# Mutating a nanobody against a Shewanella DUF6559 protein

The target was a DUF6559 family protein from Shewanella, possibly a single domain of it.

Target sequence: YMYMEGTTMLVRMMKNRAIKAFAKKLPKFLVVSWGSSDEYSPGQVNKAIAETGCNAAYVHYAYAMFCSEDRFNEVCNADYAELKGEIGDLCFGGNSSFSSSDFSVSTDSHSFGDSGYTD

Starting nanobody, numbered sequentially: QVQLVESGGGLVQPGGSLRLSCVASGFTVRTSHVNWFRQAPGKEREFVAGVVKGTGSTYYADSVKGRFTVSRDDAKNTVYLQMNSLKPEDTGVYYCKRSASGRSGNLWGQGTQVTVSS

All structures and outcomes here were computed, and none was confirmed by experiment.

## Mutant 1

The H33->R/T55->W/T58->Q mutant's predicted engagement with the target faded sharply. Binder H33, in CDR1, had hydrogen-bonded to target S36 and D38 and rested against S37, whereas the two CDR2 threonines only grazed the target. No reliable pose emerged. Arginine may have been too long for this polar site, although its effect was not isolated.

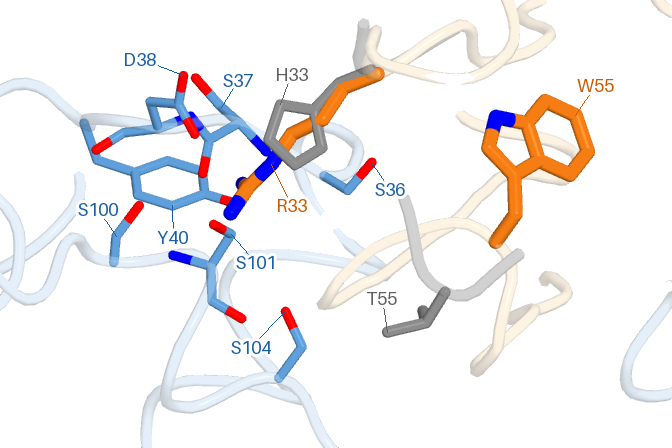
H33->R and T55->W overlaid on the earlier pose near target S36, S37 and D38, with old side chains gray, new ones orange and target residues blue. Here and below, any dashes link polar atoms that lie close in one sampled model; only those that persist from model to model count as bonds in the text.

## Mutant 2

In mutant V52->I/T55->Y/Y59->P, predicted binding was roughly preserved. The binder shifted, bringing I52 against target S104 and Y55 against target V105. Proline kept the old tyrosine's contact with target V31 but lost target T107. Gains and losses in packing may have cancelled, and the starting design was retained.

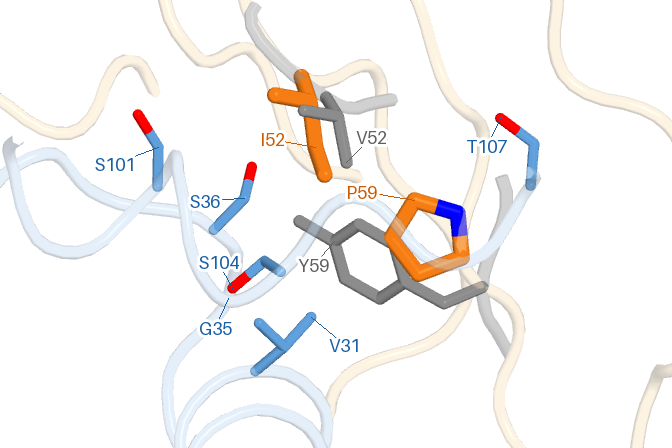
Y59->P and V52->I near target V31, S36, S104 and T107.

## Mutant 3

N35->L/K53->Y/G56->H greatly weakened predicted binding. Binder N35 had hydrogen-bonded to target S36, including its backbone, and binder K53 had formed a salt bridge with target D38. Binder G56 had no steady partner. Leucine's side chain cannot hydrogen-bond and tyrosine lacks a positive charge, so either loss could explain why no dependable pose was found.

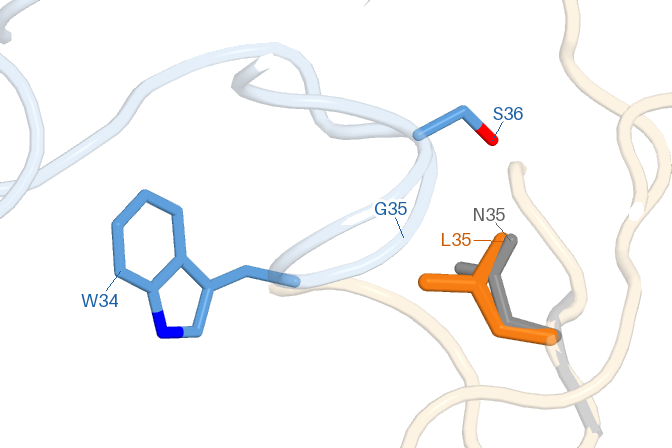
N35->L overlaid on the earlier pose beside target W34, G35 and S36.

## Mutant 4

N35->R/T58->V/Y59->M appeared to leave modelled affinity far lower. The binder could not be placed with confidence. Its N35 had fitted against target G35 and S36, where arginine may have lacked room. Methionine also replaced a ring that had lain against target V31 and T107.

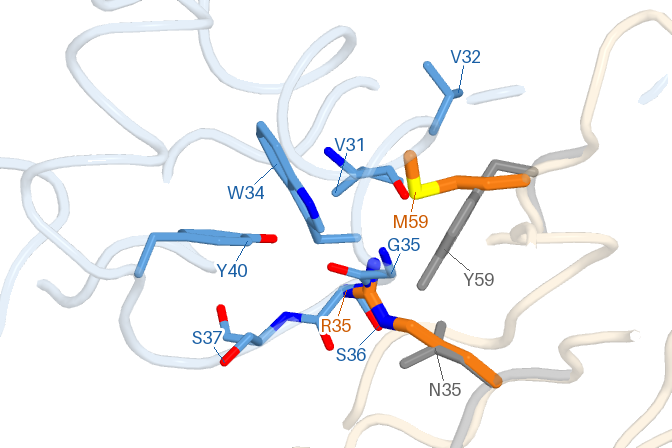
Y59->M and N35->R overlaid on the earlier pose near target V31, G35 and S36.

## Mutant 5

In silico, the N35->H/T58->S mutant's affinity declined relative to the best design so far. Its pose was uncertain. Binder T58 had only brushed target T107 and S109, making position 35 the likelier cause. Histidine can hydrogen-bond, but its ring may not reproduce asparagine's geometry against target S36.

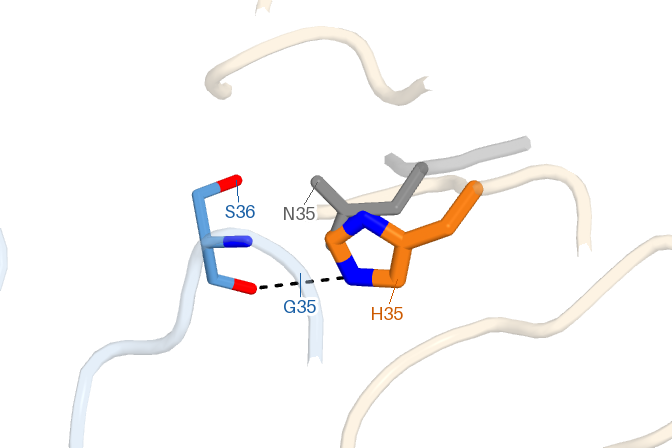
N35->H beside target G35 and S36.

## Mutant 6

The N35->L/K53->L mutant's expected engagement fell steeply. Two hydrophobic side chains replaced the partners of target S36 and D38, and no convincing pose remained. This echoed mutant 3 and showed that changing these two positions was damaging even with binder G56 intact.

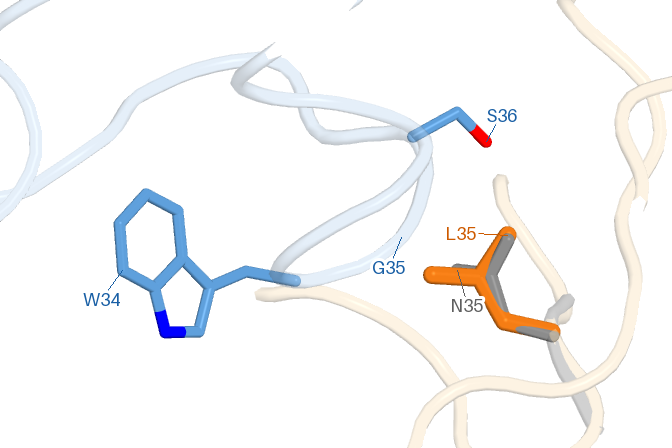
N35->L overlaid on the earlier pose near target W34, G35 and S36.

## Mutant 7

With H33->D/S57->R, computed binding stayed about the same, so neither mutation was kept. Binder D33 preserved the hydrogen bond to target S36 and the packing against S36 and S37, but put a negative charge near target D38. In the shifted pose, binder R57 met target D108 and binder S101 hydrogen-bonded to target D38, perhaps offsetting the repulsion.

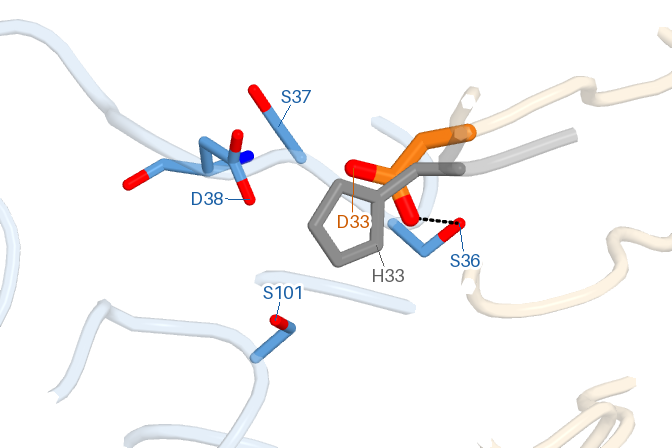
H33->D beside target S36, S37 and D38.

## Mutant 8

H33->L/A100->Y/R103->H severely weakened modelled binding. No trustworthy pose emerged. Leucine could not replace histidine's hydrogen bonds to target S36 and D38. In the binder's CDR3, A100 had lacked a steady contact and R103 had only skimmed target E74, though the added tyrosine bulk may also have mattered.

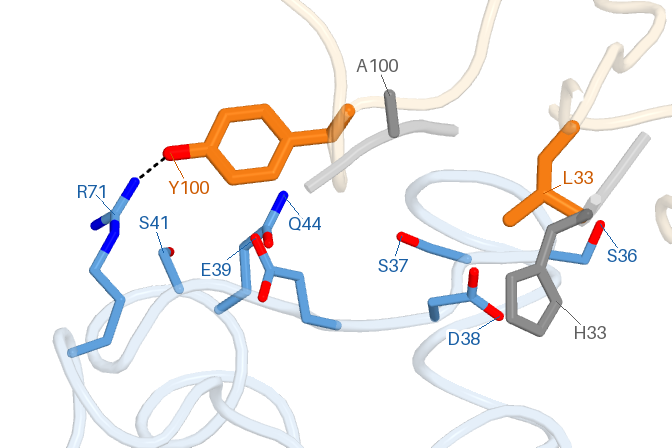
H33->L and A100->Y near target S36, S37, D38 and E39.

## Mutant 9

T55->W/S101->Q seemed to leave predicted affinity where it was, and the starting design stayed. As the pose moved, binder position 55 traded a glancing contact with target Y117 for one with V105, while position 101 lost its light touch on target D38 and E39. Tryptophan's tolerance here made it a less likely culprit in mutant 1.

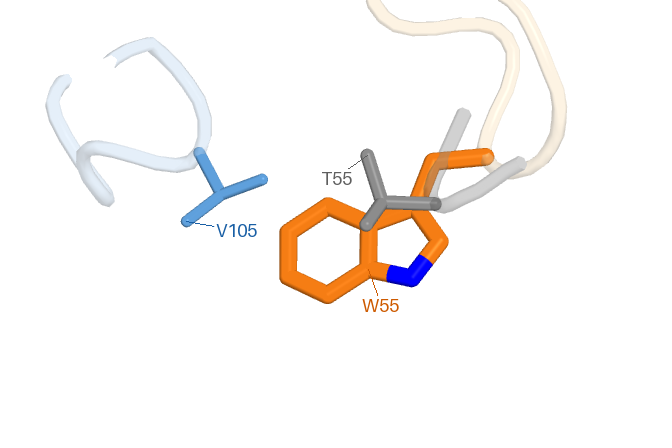
T55->W near target V105.

## Mutant 10

The T55->S/Y59->H mutant's computed affinity improved, making it the best design so far. Binder H59 stayed against target V31 but gave up target T107, and binder S55 had no steady partner. The pose shifted, and binder N35 lost a hydrogen bond to target S36 while keeping the bond to its backbone. These contacts did not explain the gain.

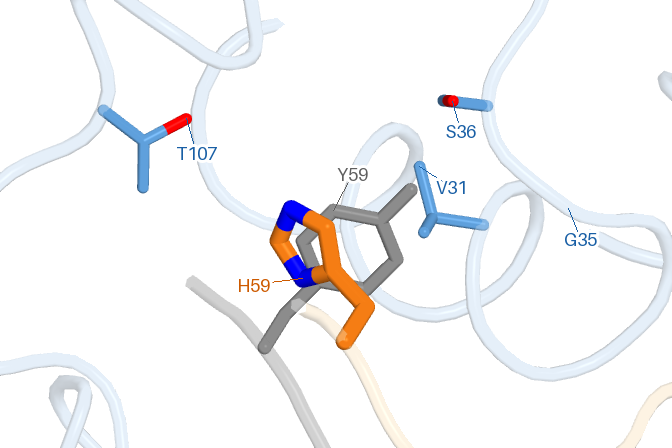
Y59->H near target V31, G35, S36 and T107.

## Mutant 11

The H33->E/H59->E mutant's predicted engagement dropped sharply. No reliable pose was found. One glutamate replaced a hydrogen-bond partner of acidic target D38, and the other replaced a ring against hydrophobic target V31. Aspartate had been tolerated at binder position 33, so glutamate's extra length or the second charge may have mattered.

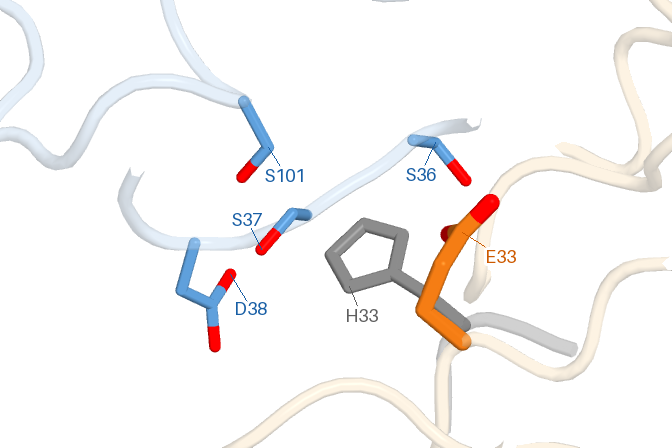
H33->E overlaid on the earlier pose beside target S36, S37 and D38.

## Mutant 12

In mutant T58->H/S101->R/G102->F, predicted binding diminished. Binder H58 gained packing against target F112 in a shifted pose, but R101 only grazed target D38 and E39 despite its complementary charge. The backbone hydrogen bond from binder G102 to target E39 disappeared, suggesting that glycine's flexibility had helped the loop approach.

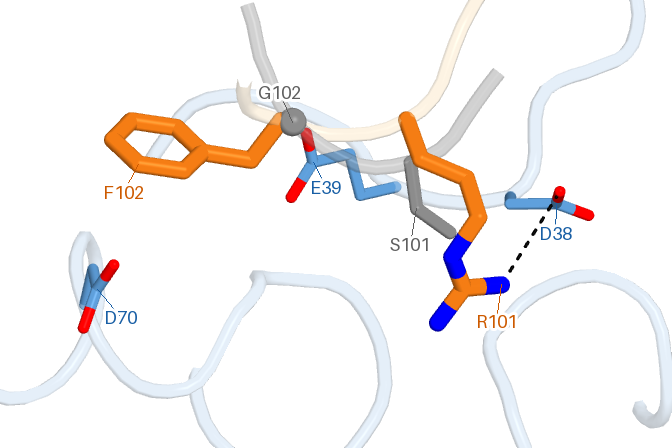
S101->R and G102->F near target D38, E39 and D70.

## Mutant 13

H33->N/T58->I/S104->D improved predicted binding, and all three mutations were carried forward. Binder N33 hydrogen-bonded to target S37 and D38, offering aspartate's size without its charge. As the pose adjusted, binder N35 regained its lost bond to target S36 and binder F37 met target G35. Binder K65 moved away from the like charge of target K28, while binder S99 left target S37.

Neither I58 nor D104 of the binder touched the target steadily, but indirect effects remained possible, so N33 could not take sole credit.

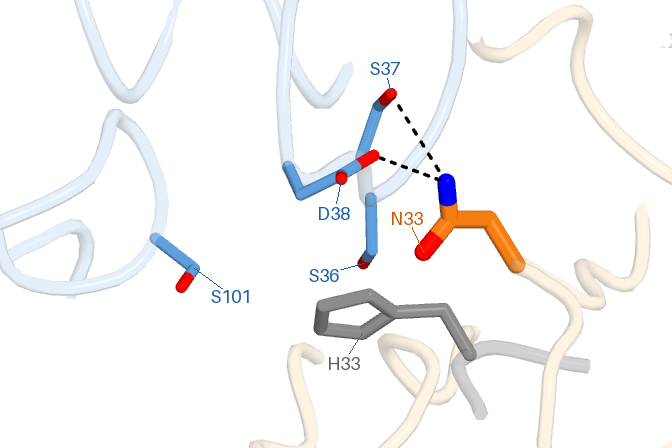
H33->N beside target S36, S37 and D38.

## Mutant 14

I58->T/A100->S appeared to leave computed affinity much lower. Neither new side chain held a steady contact, and binder A100 had only brushed target S37. However, the pose shifted: binder N33 lost its hydrogen bond to target S37, and binder N35 and V52 lost packing against target S36. The damage was probably indirect, perhaps through loop shape.

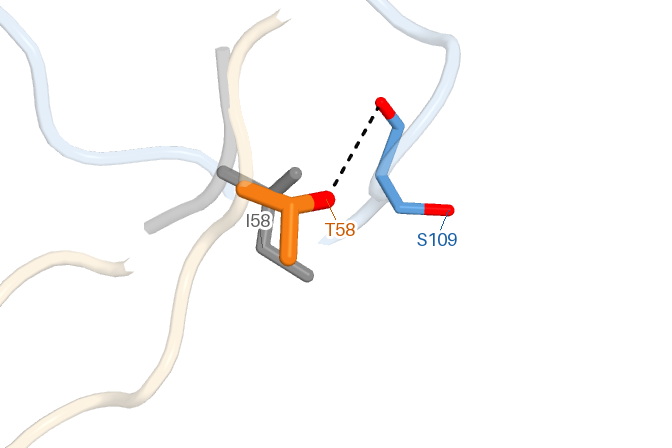
I58->T near target S109, with the old binder overlaid on the new pose.

## Mutant 15

In silico, the I58->T/H59->Y mutant's affinity fell below that of the best design so far. By this stage, binder H59 lay against target V31, S36 and V105 and hydrogen-bonded to S36. The larger tyrosine instead met target K28, V31 and S104, without that bond. Binder N33 again lost its bond to target S37, so the threonine shared with mutant 14 may also have contributed.

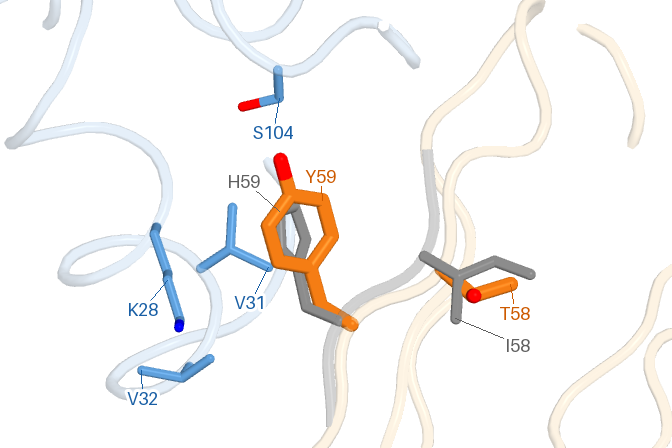
H59->Y and I58->T near target K28, V31 and S104, with the old binder overlaid on the new pose.

## Mutant 16

The N33->I/I58->L/G102->S mutant's modelled engagement faded greatly. Its placement was unresolved. Isoleucine could not supply asparagine's hydrogen bonds to target S37 and D38, recalling leucine in mutant 8. Serine may also have disturbed the binder backbone where it reached target E39.

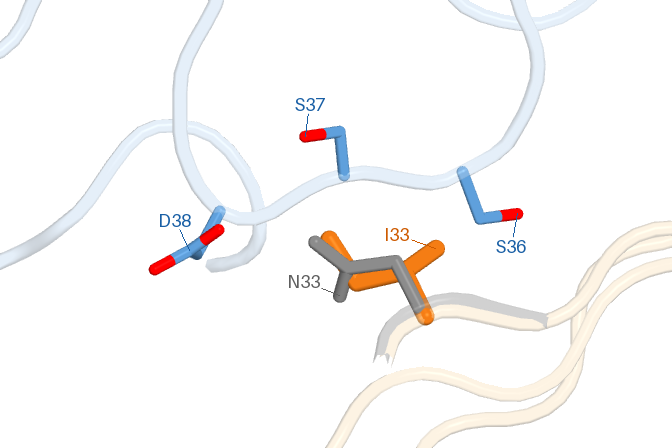
N33->I overlaid on the earlier pose beside target S36, S37 and D38.

## Mutant 17

With N35->E/G56->P, expected binding was greatly diminished. No credible pose emerged. Glutamate would put a longer, charged side chain against target G35 and S36, while proline could have distorted CDR2 without touching the target at all.

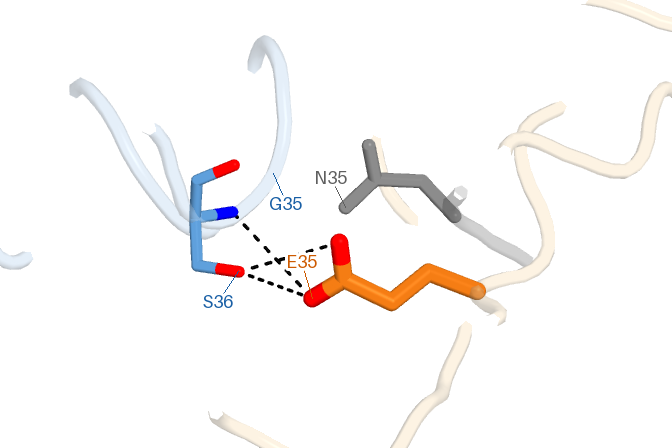
N35->E beside target G35 and S36.

## Mutant 18

N35->A/G50->T strongly weakened predicted binding. The pose was again uncertain. Alanine removed the amide that had bonded to target S36, and threonine added bulk where binder G50 had just reached the same residue. Lost bonding, crowding or both could have been responsible.

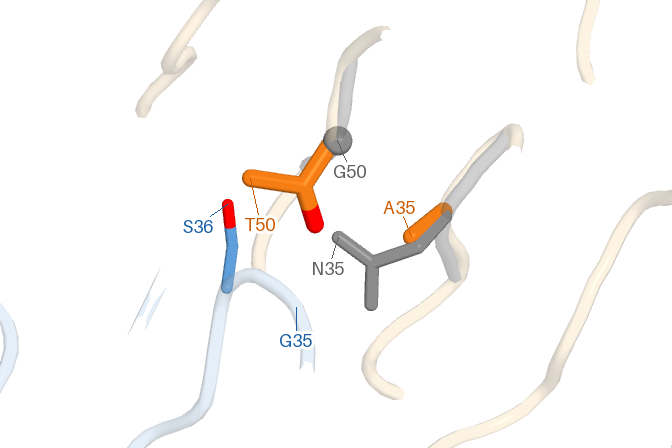
N35->A and G50->T overlaid on the earlier pose beside target G35 and S36.

## Mutant 19

V34->Q/N106->D appeared to leave predicted affinity higher, and both mutations were kept. Neither position contacted the target steadily, before or after. Elsewhere, binder S101 gained packing and a hydrogen bond with target E39, while binder N35 lost its bond to the target S36 side chain but kept the one to its backbone. A subtle CDR3 adjustment was plausible, though the contacts did not reveal which mutation helped.

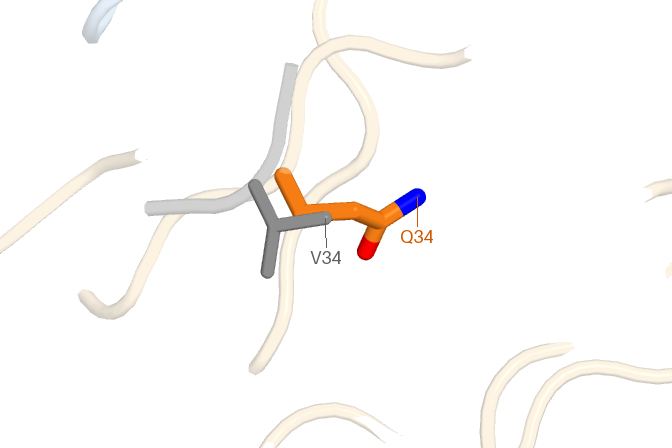
V34->Q, with no target residue close enough to be drawn.

## The final design and what the predictions favored

Mutant 19 was the best overall, with predicted binding far better than at the start. It carried H33->N/V34->Q/T55->S/T58->I/Y59->H/S104->D/N106->D.

Final sequence: QVQLVESGGGLVQPGGSLRLSCVASGFTVRTSNQNWFRQAPGKEREFVAGVVKGSGSIHYADSVKGRFTVSRDDAKNTVYLQMNSLKPEDTGVYYCKRSASGRDGDLWGQGTQVTVSS

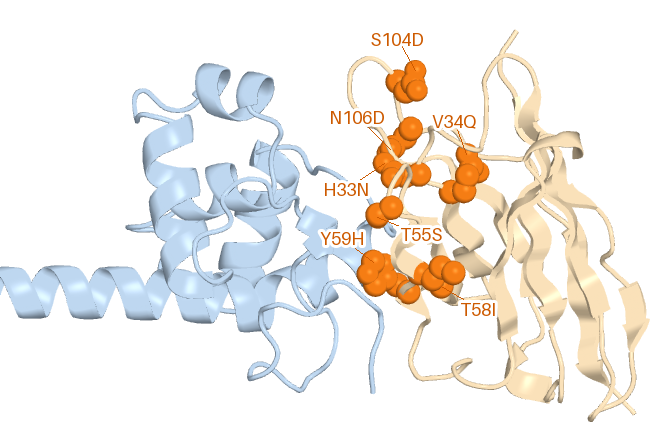
The final complex, with the target pale blue, the binder pale orange and side chains that differ from the start as orange spheres.

The predictions favored compact polar partners for the target loop from G35 to E39. At binder position 33, asparagine featured in the best design, and histidine and aspartate were tolerated. Binder N35 held the target S36 backbone, and every mutant replacing it fared worse, although each carried other mutations. Binder K53 supplied a positive charge for target D38, V52 packed along the loop, and the small S101 and G102 hydrogen-bonded to target E39.

Beside that loop, the binder's aromatic F37 and F47 covered target V31, V32, W34 and G35, while its H59 combined packing with a bond to target S36. Binder K97 and S99 bonded to the target W34 backbone, and binder D62 paired with target K28. Of these positions, only 59 was varied.

Overall, the predictions favored keeping this network, along with binder I58 despite its lack of steady contact, while position 55 tolerated varied sizes. They argued against long or aliphatic side chains at binder position 33, replacing N35, removing the K53 charge, or adding bulk at G102.